Designing a minibinder for a DNA-binding protein from Gordonia

A protein surface that mixes acidic, basic and nonpolar side chains poses an awkward problem for a binder. Charged groups must be compensated for the water they lose, and nonpolar groups need a partner of matching shape. Here the site spans helices, strands and loops of a DNA-binding protein from Gordonia, and the binder is a helical miniprotein of 91 residues. Every structure and outcome described is a computed prediction, not an experimental result.

The target sequence, which may be one domain of the protein: MTQTRKTATISLSEVRAMCEREAVVELRPALRIFGISEPTGYRMAKYCPDQLPFKVLRVGSRYKVPTASLLAALDIPAADADRQLTA

The starting binder: SEEIERAREFLSEFVRELKRAKRPLSLEEFDRIWESVGERVFPDPDPFELPVSSEASEYLDELGELAADLAPGGDPDELEKFRARLRRVLS

A model of the two together, with the target as the first chain:
């Protein structure tokens, strides 16, 4: 319902750059990008991962998000193709 | 280990708030308390400024699992294990 909280402003270019630099990111940054609270986000990741807008890889108690899945969830095209066409 | 010290402070404050509730919390109430304590203990970090050491990151994931395990859908056996880990961290 209401899980909106104060969220830092994040540009799409910053998200794209991070995702091109890293193959996976921690769950907490991914949750913050989508404005999902930690209790809700970890509950979903542990019990209902299909309800998250991105894939979550779980190894033991560690939670990682593939950056390709994060970009797809944000509908961000590959940076090279996007830069050639729109920039 | 300043990040670990902040995580311990978070757990202490959060446990104190949970004890005040005394009755089952809805998910929204749990979420609100978690976020409120988090804002008090952790400055609002840049999500792309990853904090840190892998030790701190692992500890923060354990805090997130604690949140998941305390929810009504949590596995009771996992809650016992997590409580034991929490005692070690808070010691």
């Amino acid at each position: 319902m209401t899980q909106t909280r104060k969220t830092a402003t994040i540009s799409l270019s910053e998200v794209r750059a991070m995702c091109e630099r890293e193959a996976v990111v921690e769950l907490r940054p991914a949750l913050r990008i989508f404005g999902i609270s930690e209790p809700t986000g970890y509950r979903m990741a542990k019990y209902c991962p299909d309800q998250l807008p991105f894939k979550v890889l779980r190894v033991g108690s560690r939670y990682k998000v593939p950056t390709a899945s994060l970009l797809a969830a944000l509908d961000i095209p590959a940076a090279d193709a996007d830069r050639q066409l729109t920039a | 280990s300043e990040e670990i010290e902040r995580a311990r402070e978070f757990l202490s404050e959060f446990v104190r708030e949970l004890k005040r509730a005394k009755r089952p919390l809805s998910l929204e109430e749990f979420d609100r308390i978690w976020e409120s304590v988090g804002e008090r203990v952790f400055p609002d970090p840049d999500p792309f400024e990853l904090p840190v050491s892998s030790e701190a990151s692992e500890y923060l994931d354990e805090l997130g699992e604690l949140a998941a395990d305390l929810a009504p859908g949590g596995d009771p056996d996992e809650l016992e294990k997590f409580r034991a880990r929490l005692r070690r961290v808070l010691s």

All swaps are in the binder. Each mutant is made from, and compared with, the best design so far, called the template.

1. The first mutant carries the loop swaps D44Q and A71V. The starting binder has no reliable placement on the target, so neither old residue has contacts to describe. This form is predicted to grip the target about as tightly as the template. It cannot be placed reliably either, and the starting design remains the template.

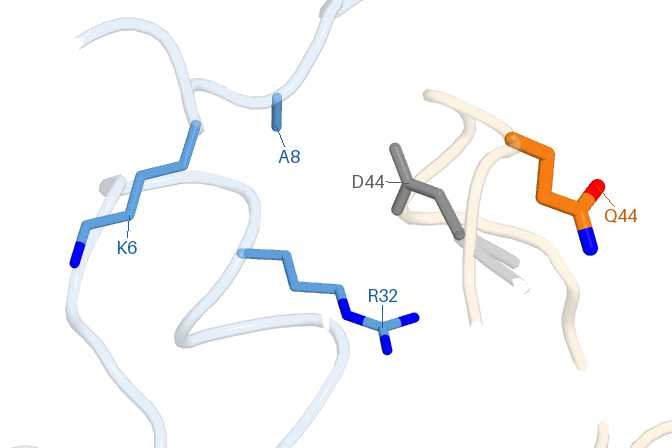
D44Q with target K6, A8 and R32; in the close-ups the old side chain is gray, the new one orange and the target residues blue. Here and below, any dashes link polar atoms that lie close in one sampled model; the text follows the consensus of the predictions, so the two can differ.

2. G64W and A67E put a bulky ring and a negative charge in place of small helix 3 residues whose partners are undefined. The pair is predicted to be unfavorable for binding and is dropped. Without a dependable complex, the cause cannot be traced.

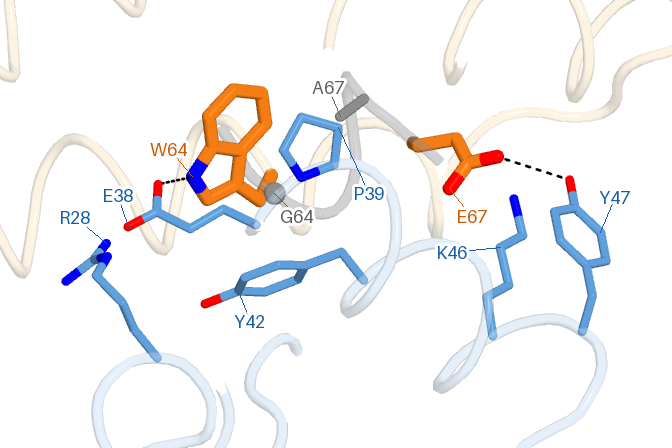
G64W and A67E, with target residues including E38, P39 and Y42.

3. L60M, D61G and E65Q change a leucine and two acids in helix 3, again with no contacts to go by. Predicted binding deteriorates, and the template stands. The mutant's position remains uncertain. Glycine may loosen the helix, but the three effects cannot be separated.

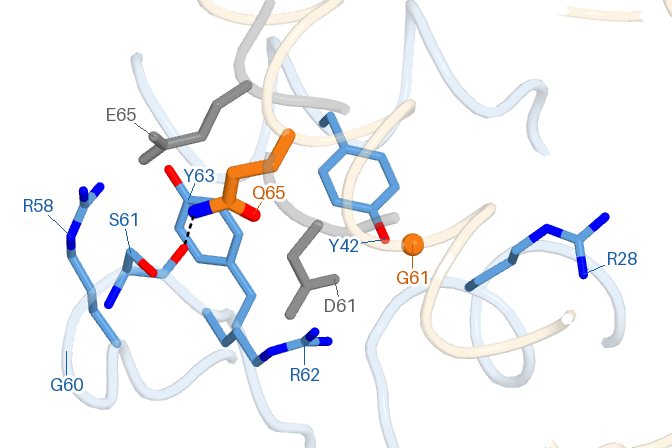
E65Q and D61G, with target residues including Y42, S61, R62 and Y63.

4. L27F in helix 2, L50I in the following loop and E65Q in helix 3 replace residues with no assignable partners. The computed verdict is favorable, and this mutant becomes the template. A defined complex now appears. Binder F27 lies against target P39, T40 and R43, and binder I50 against target M18. Binder Q65 meets target Y42 and Y63 and hydrogen-bonds to the backbone of target S61. Nonpolar packing and a well-placed amide probably cooperate, although no one swap can take the credit.

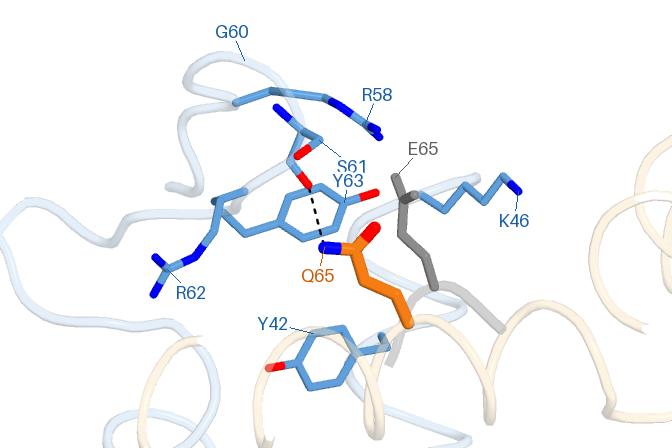
E65Q, with target residues including Y42, R58, S61 and Y63.

5. W34E is paired with G74Y. Binder W34, in helix 2, hydrogen-bonds to target E38 and rests on E38 and P39, while the binder's loop residue G74 only grazes target R43. This form is predicted to grip the target far less tightly and is discarded. It has no trustworthy bound position. Trading a large hydrogen-bond donor for an acid beside target E38 is a plausible cause, though the tyrosine may contribute.

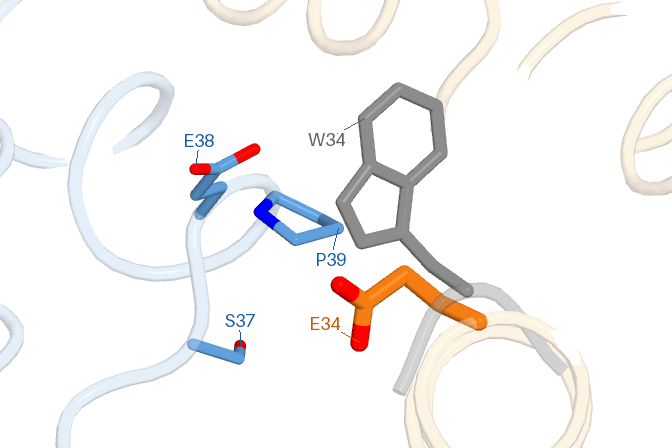
W34E overlaid on the earlier design's pose, with target S37, E38 and P39.

6. S12R in helix 1 and E49S in a loop alter residues with no lasting hold on the target. Together they are predicted to be favorable for binding, and both enter the template. Neither new residue makes a steady contact, so the interface does not explain the gain. The shift toward positive net charge is one possibility.

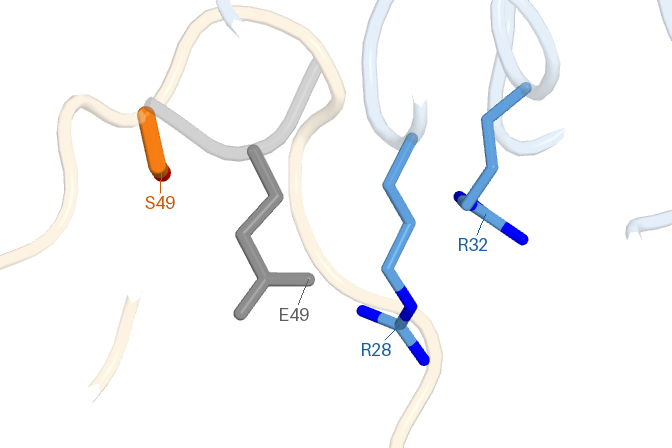
E49S, with target R28 and R32.

7. F27H changes the ring lying on target P39, T40 and R43, and G74A adds a methyl group to the glycine that skims R43. Modelled binding deteriorates sharply, and neither swap is kept. The binder can no longer be placed with confidence. Histidine, smaller and more polar than phenylalanine, may cover this patch poorly. However, this mutant and mutant 5 both lose G74, whose backbone freedom could also matter.

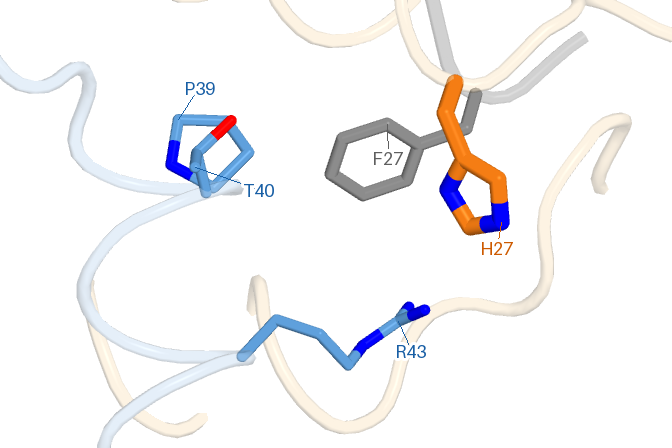
F27H overlaid on the earlier design's pose, with target P39, T40 and R43.

8. S57D replaces a helix 3 serine that touches target E26, and D77A removes a helix 4 acid with no regular partner. The predicted verdict is unfavorable, leaving the template unchanged. Yet binder D57 forms salt bridges with target R28 and R62, and binder D61 also pairs with R62. Meanwhile binder P47 loses its packing against target I33. Exposed ion pairs may repay too little to offset desolvation and lost nonpolar contact.

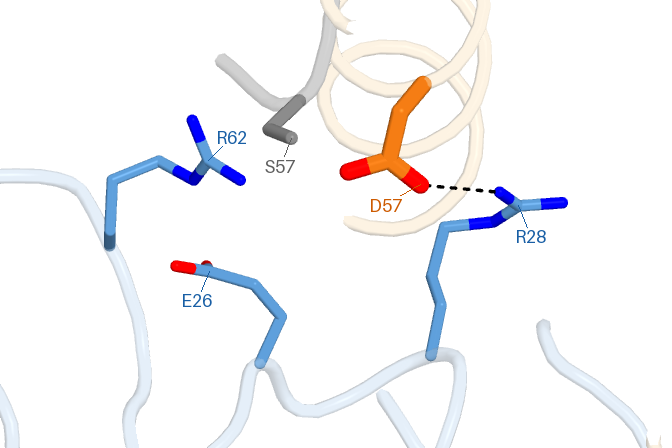
S57D, with target E26, R28 and R62.

9. S36R, S57D and E58R come together. Binder S36, in helix 2, has no steady partner, while binder S57 and E58 lie against target E26 and R62, respectively. This form is expected to grip the target less tightly and is set aside. The binder shifts, with its D57 bridging to target R28 and its R58 close to the like charge of target R62. Binder P47 and F48 also part from target I33 and M18, respectively. Both repulsion and disturbed loop packing are likely costs.

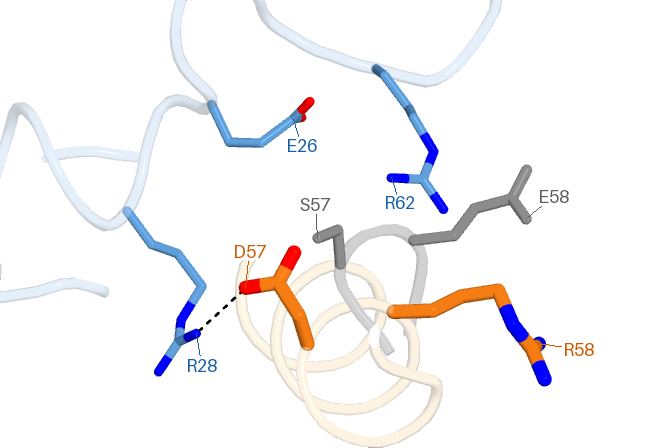
S57D and E58R, with target E26, R28 and R62.

10. F27W alone enlarges the ring that covers target P39, T40 and R43. The swap is predicted to be strongly unfavorable for binding, so F27 stays. No dependable complex remains. Aromatic character evidently does not suffice. Read alongside the leucine and histidine designs, the result suggests a patch suited to the particular size and nonpolar face of a phenyl ring.

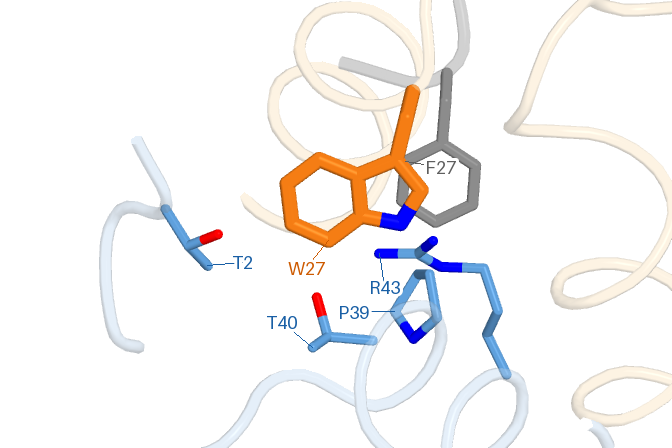
F27W, with target T2, P39, T40 and R43.

11. E2P, at the start of helix 1, accompanies S53D, in the loop before helix 3. Neither old residue touches the target consistently. Predicted binding improves greatly, and the mutant becomes the template. Binder D53 makes a salt bridge with target K64 and a backbone hydrogen bond with target E26, despite that residue's like charge. Along the same loop, binder D46 gains a backbone hydrogen bond with target R32, and binder F48 exchanges target V15 for V25 and P29. The aspartate plausibly helps seat the whole loop, although an indirect effect of binder P2, which has no steady contact, cannot be excluded.

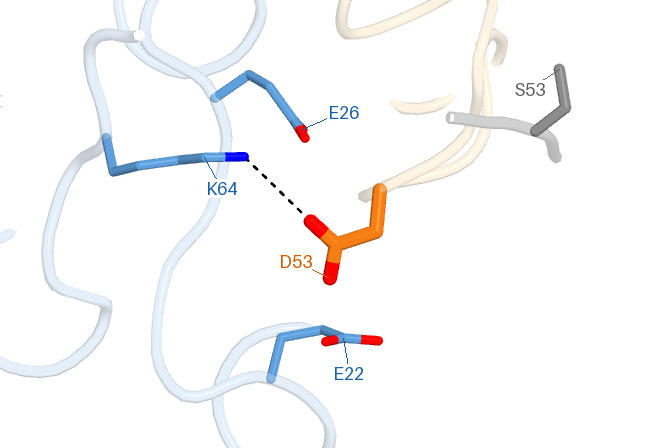
S53D, with the old binder overlaid on the new pose, beside target E22, E26 and K64.

12. D31E and F48Y each enlarge an interface residue. Binder D31, in helix 2, hydrogen-bonds to target S37 and T40 and touches P39, while binder F48 sits among target M18, V25, P29 and I33. The computed verdict is unfavorable, and both swaps are dropped. Binder E31 keeps the hydrogen bonds but packs against target S37 instead of P39. Binder Y48 leaves target V25 and reaches I10 and R32, and the backbone bonds of binder D44 and D46 with R32 disappear. A hydroxyl in this nonpolar patch may displace the loop, though the longer acid could share the blame.

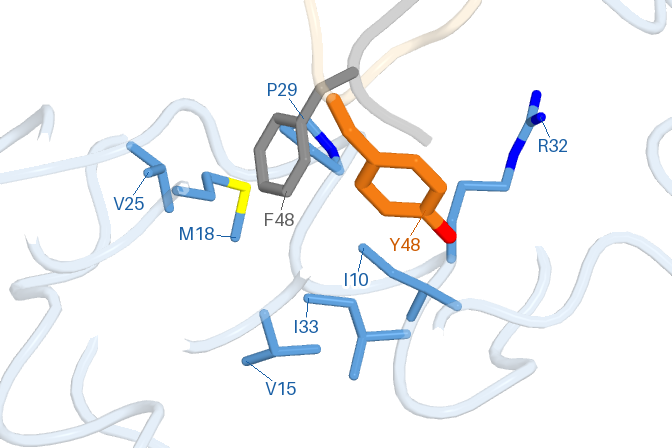
F48Y, with target residues including M18, V25, P29, R32 and I33.

13. E58W removes an acid that forms a salt bridge with target R62, and P72W replaces a loop proline with a backbone hydrogen bond to target R43. This form is predicted to grip the target about as tightly as the template, which is retained. Each tryptophan lies against the corresponding arginine, but binder A68 and A71 also lose their backbone bonds with target R43. New packing may roughly balance the lost polar interactions.

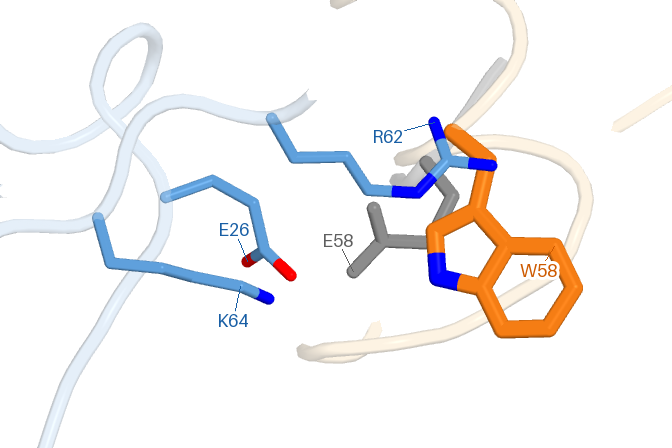
E58W, with target E26, R62 and K64.

14. E39Y is combined with D61I. Binder E39, in helix 2, only brushes target R5 and K6. Binder D61, in helix 3, hydrogen-bonds to target Y42 and the backbone of Y63, and rests against Y42 and R62. The pair is predicted to be highly unfavorable for binding and is rejected. The mutant has no reliable placement. Isoleucine's side chain cannot accept hydrogen bonds, which makes D61I the likelier cause, though this pair alone cannot establish it.

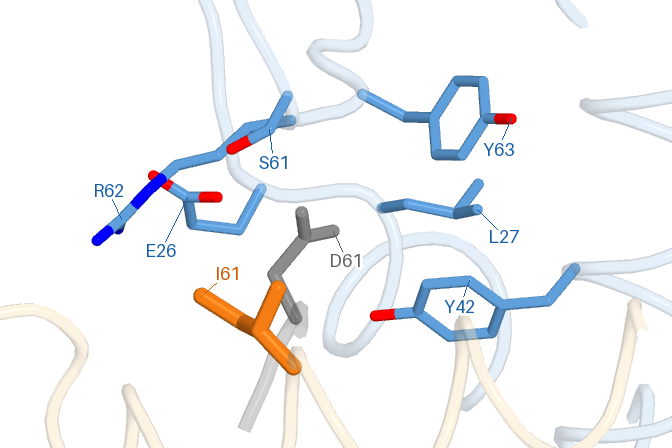
D61I, with target residues including Y42, R62 and Y63.

15. P47E and V52P alter the loop between helices 2 and 3. Binder P47 contacts target P29, R32 and I33, and binder V52 contacts target M18 and E22. Modelled binding deteriorates, so the template stands. Binder E47 forms salt bridges with target R28 and R32, while binder P52 retains only target E22. The loop loses its backbone bonds with target R32, and binder F48 leaves target V25. As in mutant 8, new ion pairs seem a poor exchange for a close fit.

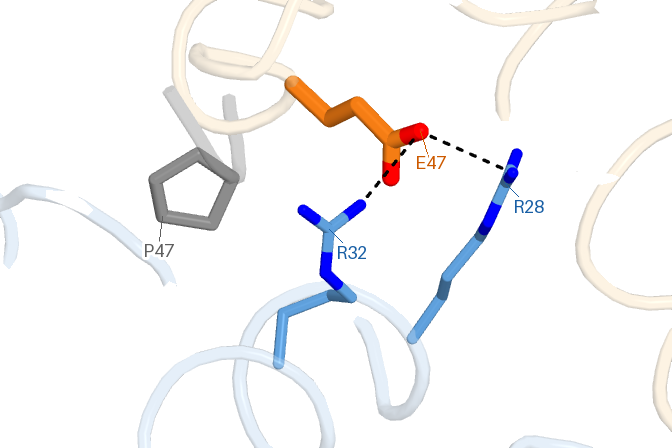
P47E, with the old binder overlaid on the new pose, beside target R28 and R32.

16. D61I now appears alone, replacing the aspartate bonded to target Y42 and the backbone of Y63. The predicted verdict is strongly unfavorable, and D61 is kept. The isoleucine makes only glancing contact with target Y42 and R62, and more distant hydrogen bonds, from binder E35 to target E38 and binder D44 to target R32, also vanish. This swap is thus enough for a large loss without E39Y, probably because the carboxylate helps hold the binder in register.

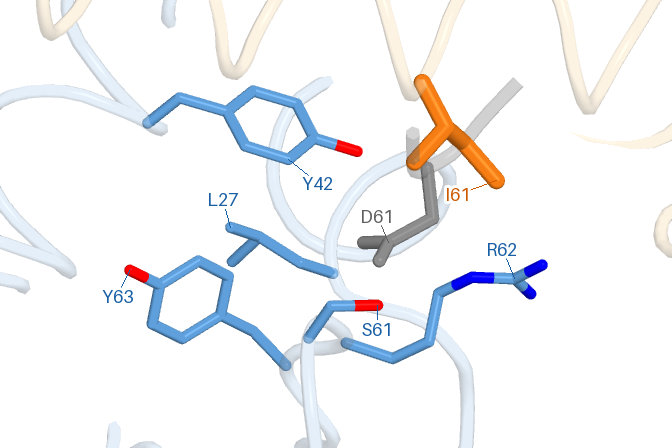
D61I, with target L27, Y42, S61, R62 and Y63.

17. G64M adds a long side chain where a helix 3 glycine lies just within reach of target E38 and Y42. The G64M form is predicted to grip the target far less tightly and is not kept. The methionine does pack against both residues, but binder A67 loses target P39, and binder P72 loses its backbone bond with target R43. The added bulk probably props the surfaces apart, a reading also consistent with the G64W-containing mutant 2.

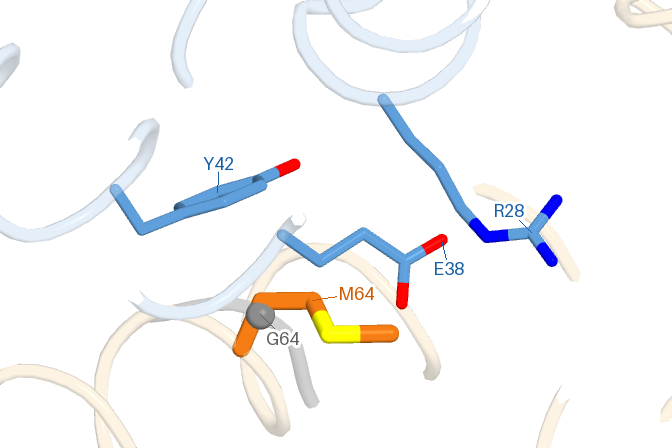
G64M, with target R28, E38 and Y42.

18. F14L trims a helix 1 residue that has no persistent target contact. The swap is predicted to be favorable for binding and joins the template. The leucine has no steady contact either. Binder W34 gains packing against target E38, but it also does so in mutants 13 and 16, so this explains little. An adjustment in how the binder's own helices fit together is possible.

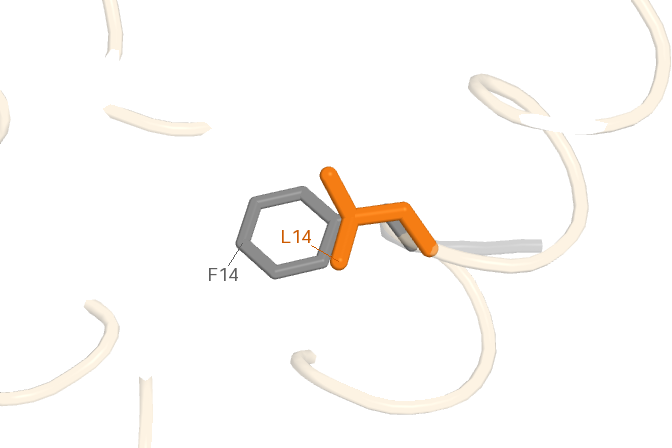
F14L, with no target residue near enough to be drawn.

19. E9R, P47E and S57D are made together. Binder E9, in helix 1, has no regular partner, binder P47 rests on target P29 and I33, and binder S57 hydrogen-bonds to target E26. Predicted binding deteriorates, and the template is retained. The binder shifts, and neither its R9 nor its E47 holds a contact. Binder D57 bridges to target R28 and R62 but sits near the acidic E26, while binder D44 and D46 lose their backbone bonds with target R32. Repulsion and a displaced loop may outweigh the new salt bridges.

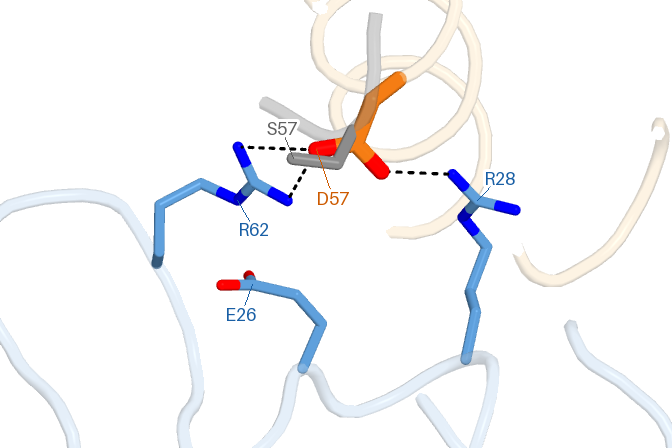
S57D, with target E26, R28 and R62.

The best design overall is mutant 18, which carries E2P, S12R, F14L, L27F, E49S, L50I, S53D and E65Q. It is predicted to bind far better than the starting design, and its interface is modelled with confidence.

Its sequence is: SPEIERAREFLRELVRELKRAKRPLSFEEFDRIWESVGERVFPDPDPFSIPVDSEASEYLDELGQLAADLAPGGDPDELEKFRARLRRVLS

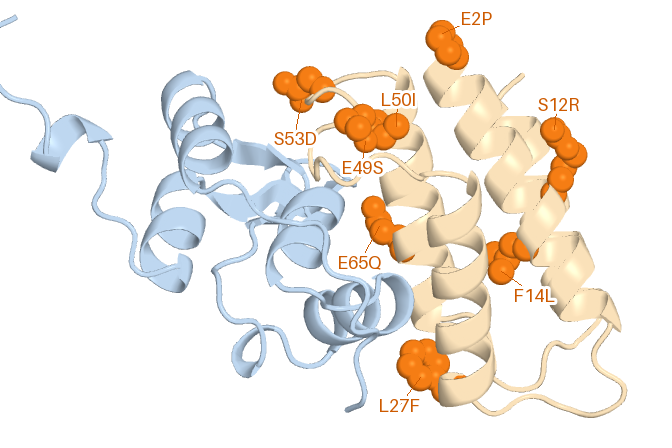
The whole final complex, with the target pale blue, the binder pale orange and the side chains that differ from the start as orange spheres.

The predictions favor a binder that engages this target through helix 2, helix 3 and the loop between them. On helix 2 they favor phenylalanine at position 27, over target P39, T40 and R43, where even tryptophan is poorly tolerated. They also favor a short acid at 31 for target S37 and T40, and tryptophan at 34 for target E38 and P39, although these preferences rest on combined swaps.

In the loop, the favored arrangement sets nonpolar P47, F48 and V52 against the patch formed by target M18, V25, P29 and I33. Backbone hydrogen bonds with target R32 secure one end, and an aspartate at binder position 53 pairs with target K64 at the other. On helix 3, the clearest preferences are for hydrogen-bonding aspartate at 61, facing target Y42, and for glycine at 64, where the surfaces approach closely. Serine at 57 bonds with target E26, and glutamine at 65 with target R58 and S61.

The predictions disfavor bulk at binder position 64, a nonpolar replacement at 61, and changes that pull the loop off its patch. Every mutant with an acid at 47 or 57 fares worse despite gaining salt bridges, although neither swap is tested alone. Against this target, added charge pairing appears to help only when the existing packing and backbone hydrogen bonds largely survive.